# Designing a minibinder against ASZ1

The target is the ASZ1 protein from Neognathae.

Target sequence: MLQADKNEALKKALFRGDASLIEELLNSGISIETSFQFGWTPLMCAASVANFAVVRLLLDRGANACFEIDKYTVLMAACTAQASEENILNTVELLLSRNADPNLTCRY

Starting binder: SLSRRERFRTLLRMALSQGLVMSEEERREYLRRLRRAARGRPGFLRIIEEVEGEEIEPAFPANKRMLKTLLKVLIRIIKQ

In silico complex, binder last:
């Protein structure tokens, strides 16, 4: 599978929440910090749909919880996701628990 | 990882940085709801007082939906 095809498959899996396929693609060598067409990372994509399980999976694999692009943070994406209230709240709390910056340089 | 109180403080700062686009009435109601949830929780009440007295840099861009989400998360942290 071409690298571009793998990236597109990963992006689709992130938005659909297919954790098994996401893990398979990451294990195949796609970078956890890969950048999609508009500069989003896998964590940004997962946060934007407030999928708790996928966000946890990515964070457990070392995804950068402090990622931002044009001052739009992963936490902002989760806060404004089109998802159930419970999924949004759980995802935001997870991100905060994993967003330990001793210098408080992440968005507050 | 941040303690529960430090997560609360960080989020409250984030909320009030968005709240610089709130009316003064909306800001008072936001803080009142948090104080009510923190009744009997002096550690959280102290943090609310401390952050309310801070000069907080305004966030850009500001987002009212984020304010609503953060209120709910803040209350959940108090009640954990």
């Amino acid at each position: 599978m071409l690298q571009a095809d793998k990236n597109e498959a990963l992006k689709k899996a992130l938005f659909r929440g297919d954790a098994s396929l996401i893990e398979e693609l990451l294990n195949s060598g796609i970078s956890i910090e890969t950048s999609f067409q508009f500069g989003w990372t896998p964590l940004m994509c997962a946060a934007s749909v407030a999928n708790f399980a996928v966000v946890r999976l990515l964070l457990d694999r070392g995804a950068n919880a402090c990622f931002e692009i044009d001052k739009y943070t992963v936490l902002m994406a989760a806060c404004t996701a089109q998802a159930s209230e419970e999924n949004i709240l759980n995802t935001v709390e997870l991100l905060l628990s994993r967003n330990a910056d001793p210098n408080l340089t992440c968005r507050y | 990882s941040l303690s529960r109180r430090e997560r609360f403080r960080t989020l409250l700062r984030m909320a009030l940085s968005q709240g610089l686009v709130m009316s003064e009435e909306e800001r008072r109601e936001y803080l009142r709801r948090l104080r009510r949830a923190a009744r009997g929780r002096p550690g959280f009440l102290r943090i609310i007082e401390e952050v309310e007295g801070e000069e907080i840099e305004p966030a850009f861009p500001a987002n009212k939906r984020m304010l609503k989400t953060l209120l709910k998360v803040l209350i959940r942290i108090i009640k954990q």

All structures and binding effects described here are predicted by computation rather than measured.

## 1. Leu11Ser/Met14Tyr/Val73Phe/Gln80Tyr

These mutations are predicted to leave the binder about as potent as before. Ser11 gives up most of leucine's contact with target Leu96, and binder Arg7 leaves that residue as the pose shifts. Phe73 reaches target Glu93 and Leu96 but leaves Leu89, Tyr14 trades target Tyr108 for Leu104, and Tyr80 loses the hydrogen bond to target Glu93. Gains and losses may cancel, and the starting binder remains the working design.

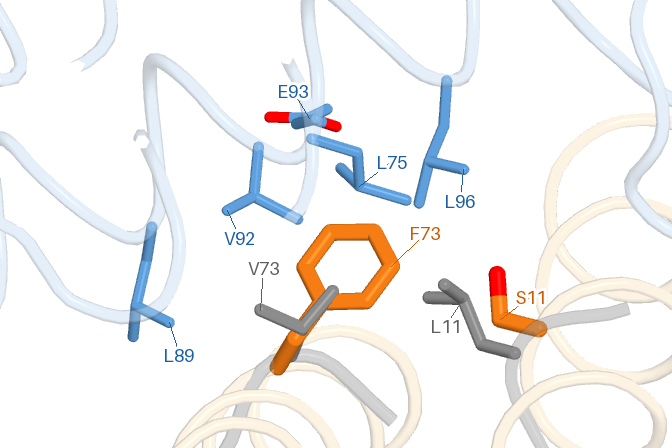
Val73Phe and Leu11Ser near target Leu89, Val92, Glu93 and Leu96, with old side chains gray, new ones orange and target residues blue. Each close-up shows one of several predicted models, with close polar atoms joined by dashes; the text goes by what most predictions agree on, which may be fewer bonds.

## 2. Arg7Gln

Predicted binding under Arg7Gln is improved. Both side chains lie against target Leu96 from the binder's first helix, but elsewhere binder Arg76 gains a salt bridge to target Glu93. The benefit may therefore be indirect. Gln7 joins the working design.

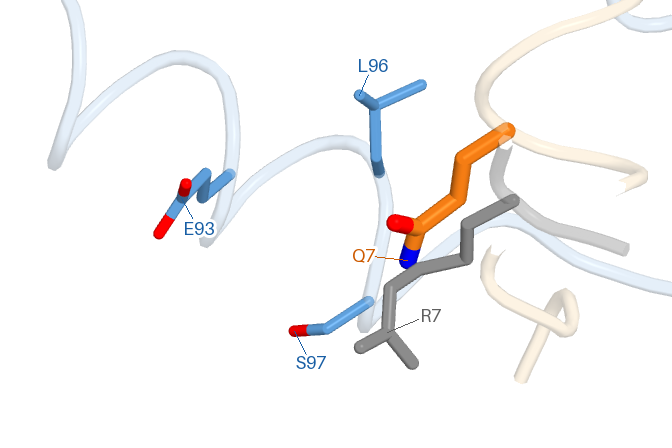
Arg7Gln with target Glu93, Leu96 and Ser97.

## 3. Thr69Ile

Introduced into the working design, Thr69Ile produces a gain in computed binding. Threonine, in the binder's fourth helix, touches target Cys79 and hydrogen-bonds to its backbone. Isoleucine gives up that bond, keeps the contact and also reaches target Ile88. Covering this nonpolar patch seems worth more than the hydrogen bond, and Ile69 is kept.

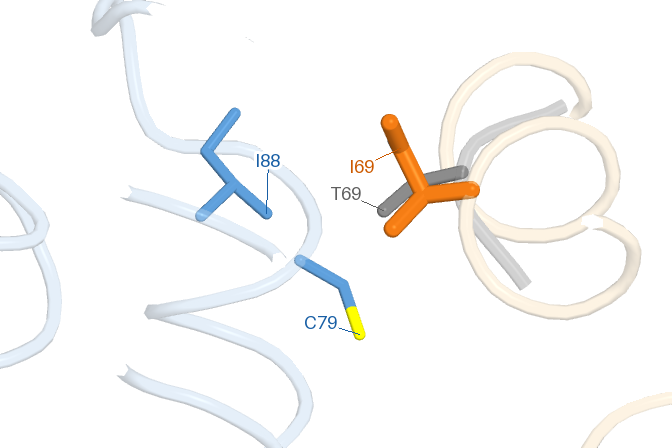
Thr69Ile with target Cys79 and Ile88.

## 4. Leu11Glu/Glu57Tyr/Ala59Asn/Ile69Leu

In the prediction, this set appears to compromise binding severely. The binder can no longer be placed reliably, so its new contacts are unknown. Glu11 may bring a charge against nonpolar target Leu96, and Leu69 may fit target Cys79 and Ile88 less well. Binder loop positions 57 and 59 had little contact to lose. No single mutation can be blamed, and none is kept.

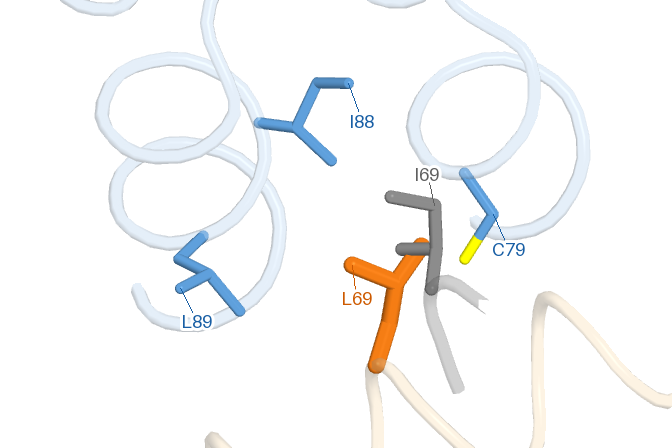
Ile69Leu with target Cys79, Ile88 and Leu89.

## 5. Leu11Tyr

Leu11Tyr is predicted to render the binder more potent. Tyrosine rests on target Leu96 as leucine did, but the pose shifts. Binder Met14 gains target Leu96, binder Met66 gains target Leu75, and binder Arg65 hydrogen-bonds to the backbone of target Cys79, while some contacts with target Met76, Cys79 and Thr80 go. The gain may come from this resettling. Tyr11 is carried forward.

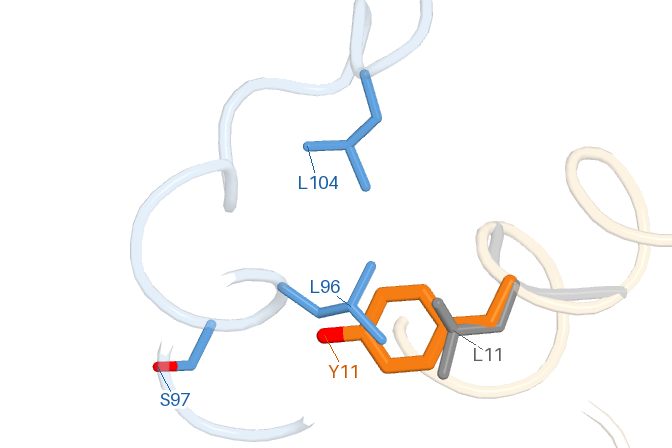
Leu11Tyr with target Leu96, Ser97 and Leu104, the old binder overlaid on the new pose.

## 6. Leu2Val/Ala59Gly/Pro61Tyr/Arg65Glu

Modelled binding under these mutations is preserved. Tyr61 keeps proline's contacts with target Lys71 and Met76 and adds Pro102. Glu65 stays against target Thr80 but cannot donate arginine's hydrogen bond to the target backbone. Val2 and Gly59 make little or no contact. The changes may offset one another, and the working design stands.

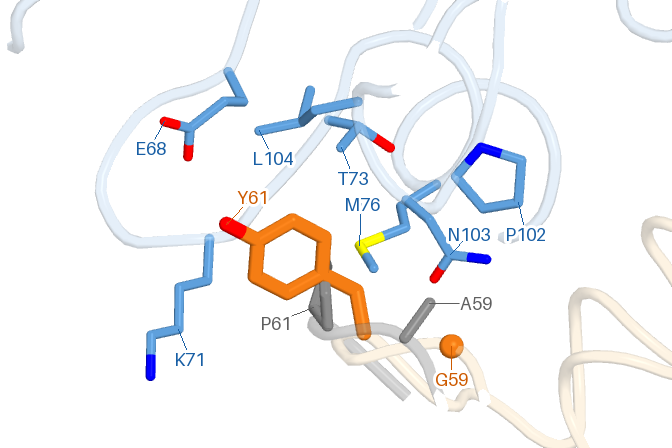
Pro61Tyr and Ala59Gly with target Lys71, Met76, Pro102 and Asn103.

## 7. Arg76Gly

Placed in the working design, Arg76Gly produces a large loss in predicted binding. This fourth-helix arginine lies along target Leu89, hydrogen-bonds to target Asn90 and pairs its charge with target Glu93. Glycine has no side chain to do any of this, which probably explains the loss, and it may also loosen the helix. Arg76 stays.

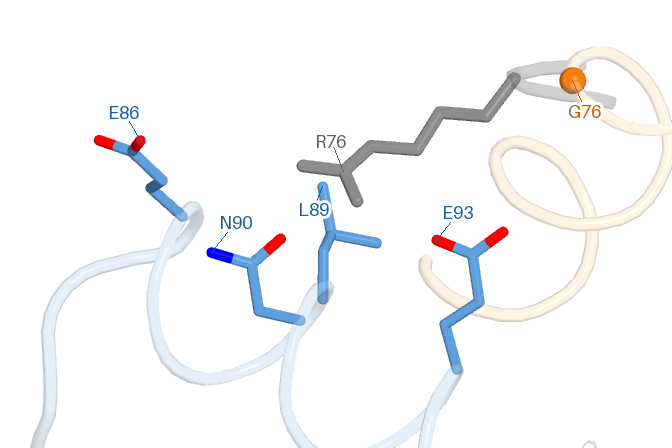
Arg76Gly with target Glu86, Leu89, Asn90 and Glu93.

## 8. Ser17Trp

As modelled, Ser17Trp appears to weaken binding greatly. Serine, in the first helix, has no lasting contact with the target, and tryptophan only grazes target Arg107. These contacts do not explain so large a loss. Ser17 is retained.

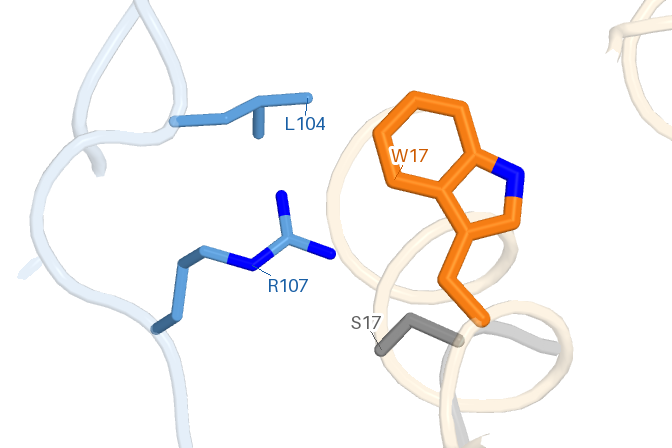
Ser17Trp with target Leu104 and Arg107.

## 9. Phe60Arg/Lys72Arg/Arg76Leu/Gln80Arg

This combination is predicted to render the binder far less potent. No dependable bound structure emerges. Leu76 cannot reproduce arginine's polar bonds to target Asn90 and Glu93, making it a plausible cause, although it is not isolated here. Arg72 keeps the charge that lysine paired with target Glu85, and binder positions 60 and 80 were hardly engaged. The set is discarded.

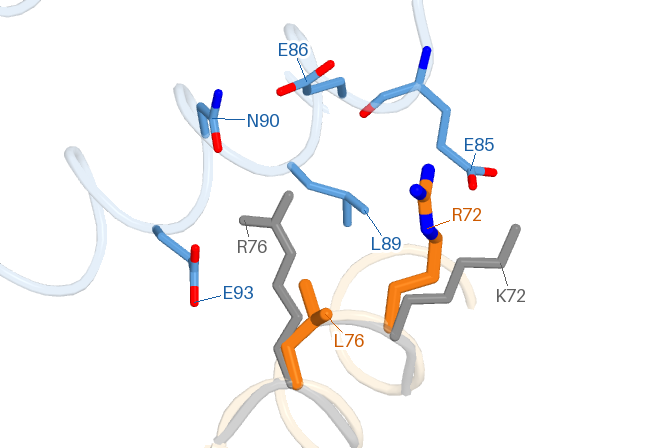
Arg76Leu and Lys72Arg overlaid on the earlier pose, with target Glu85, Leu89, Asn90 and Glu93.

## 10. Thr10Ile/Tyr11Leu/Phe60Pro/Pro61Lys

Computed binding under these mutations is impaired. Ile10 gains target Tyr108 and Leu11 still meets target Leu96, but Pro60 makes no stable contact and Lys61 loses proline's hold on target Lys71 and Met76. The pose shifts, undoing the contacts that binder Met14 and Arg65 gained in trial 5. New ones, including a salt bridge from binder Glu57 to target Lys71, apparently fail to compensate. The working design is unchanged.

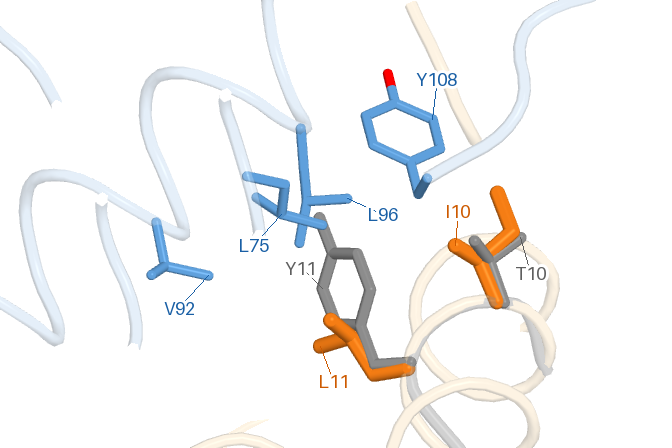
Tyr11Leu and Thr10Ile with target Leu75, Val92, Leu96 and Tyr108, the old binder overlaid on the new pose.

## 11. Arg76Phe

Introduced into the working design, Arg76Phe produces a steep loss in expected binding. In a shifted pose, the ring lies against target Glu93 and Leu96, but it can form neither arginine's salt bridge nor its hydrogen bond. Bulk alone seems a poor substitute for those polar interactions, and the mutation is dropped.

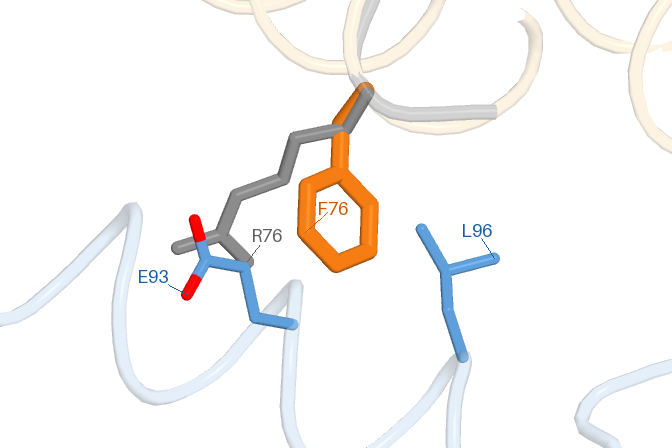
Arg76Phe with target Glu93 and Leu96, the old binder overlaid on the new pose.

## 12. Arg76Thr

By computation, Arg76Thr appears to compromise binding badly. The binder's placement becomes uncertain. Threonine is polar but short and uncharged, which suggests that spanning target Leu89, Asn90 and Glu93 takes reach and positive charge as well. Arg76 again stays.

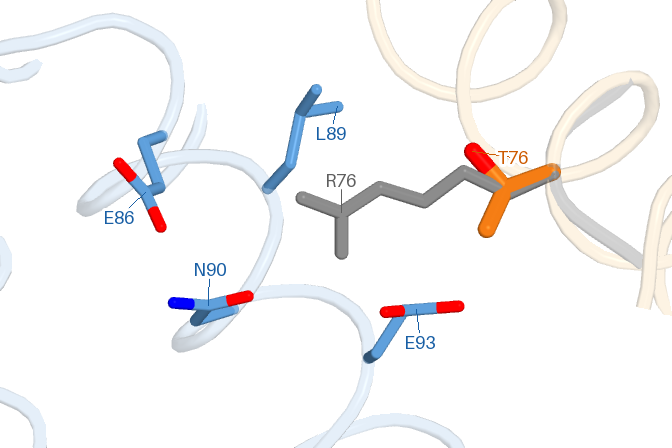
Arg76Thr overlaid on the earlier pose, with target Glu86, Leu89, Asn90 and Glu93.

## 13. Ile69Asn

Ile69Asn is predicted to render the binder much less potent. Isoleucine sits among target Cys79, Ile88 and Val92, whereas the asparagine variant yields no trustworthy pose. Burying an amide there probably costs hydrogen bonds to water that the patch cannot replace, consistent with trial 3. Ile69 remains.

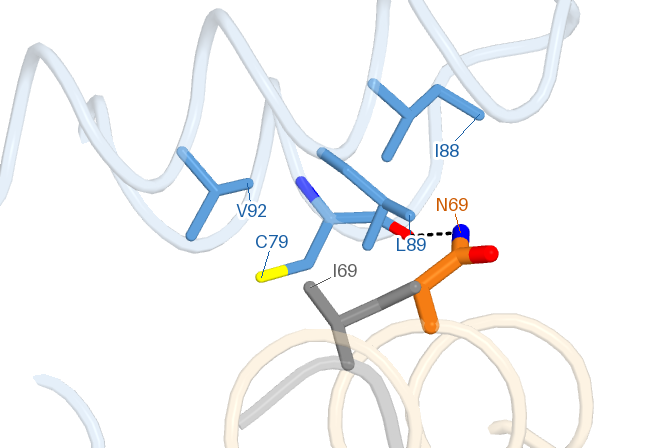
Ile69Asn with target Cys79, Ile88, Leu89 and Val92.

## 14. Asn63Val

Predicted binding under Asn63Val is impaired. This loop asparagine only brushes target Met76, and valine only brushes target Thr80, so the contacts offer no clear reason. Asn63 is retained.

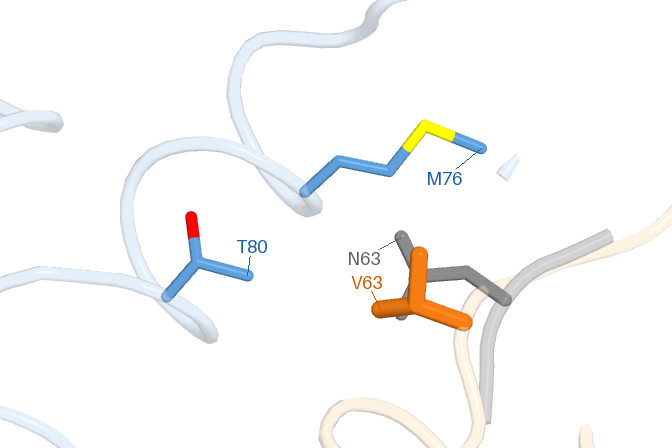
Asn63Val with target Met76 and Thr80.

## 15. Tyr11Gly/Ala15Gly/Arg41Lys/Phe60Glu

Added to the working design, these mutations produce a gain in modelled binding. Gly11 keeps little of tyrosine's contact with target Leu96, Glu60 skims target Lys71 as phenylalanine did, and Gly15 and Lys41 have no steady partner. The pose shifts, however. Binder Leu2 forms a backbone-to-backbone hydrogen bond with target Ser97, binder Gln7 settles against the same serine, and binder Arg65 bonds to the backbone of target Ala81.

Smaller side chains may let the first helix sit differently, but no single mutation can be credited. All four enter the working design.

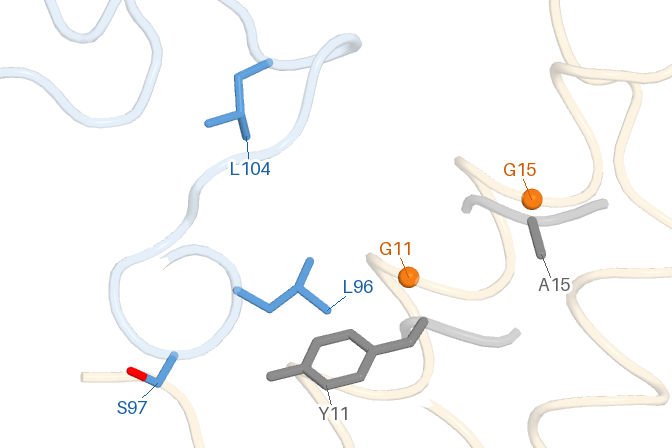
Tyr11Gly and Ala15Gly with target Leu96, Ser97 and Leu104.

## 16. Gly11Ala

In the prediction, Gly11Ala appears to be neutral. Either residue makes only glancing contact with target Leu96. Binder Met14 gains target Tyr108, while target Glu93 gains contact with binder Arg76 and loses it with binder Val73 and Gln80. The added methyl group seems tolerated without benefit, and Gly11 stays.

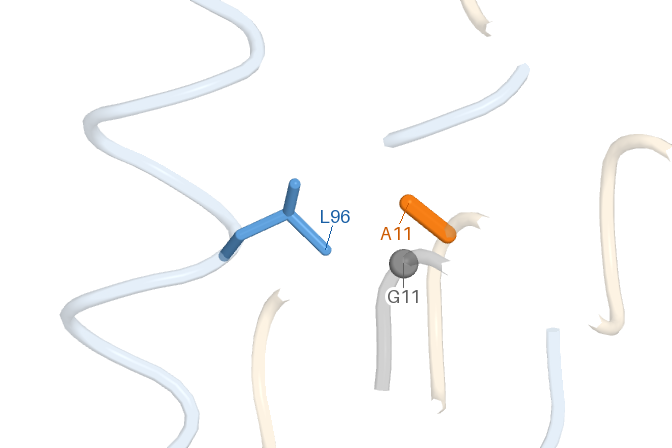
Gly11Ala with target Leu96.

## The final design and what the target wants

The best design comes from trial 15. It carries Arg7Gln/Leu11Gly/Ala15Gly/Arg41Lys/Phe60Glu/Thr69Ile and is predicted to bind far better than the start, with a confidently modelled interface.

Final sequence: SLSRREQFRTGLRMGLSQGLVMSEEERREYLRRLRRAARGKPGFLRIIEEVEGEEIEPAEPANKRMLKILLKVLIRIIKQ

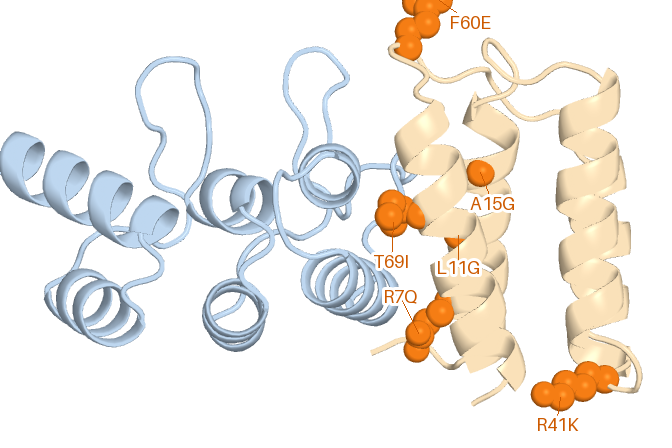
The final complex, with the target pale blue, the binder pale orange and side chains that differ from the start as orange spheres.

The predictions favor an interface carried by the binder's fourth helix. Position 69 does best with nonpolar isoleucine against target Cys79, Ile88, Leu89 and Val92. Position 76 does best with long, positive arginine reaching target Asn90 and Glu93. Around them, binder Met66 and Val73 add nonpolar contact, Lys72 pairs with target Glu85, and binder Arg65 and Gln80 supply hydrogen bonds, although none of these is tested alone.

In the first helix, the predictions favor glutamine over arginine at position 7. Position 11 follows no simple size rule: tyrosine beats leucine, yet the best design has glycine, with alanine about equal. They disfavor a polar residue at 69 and a short or uncharged one at 76, as well as tryptophan at 17 and valine at 63, even though those two positions scarcely meet the target.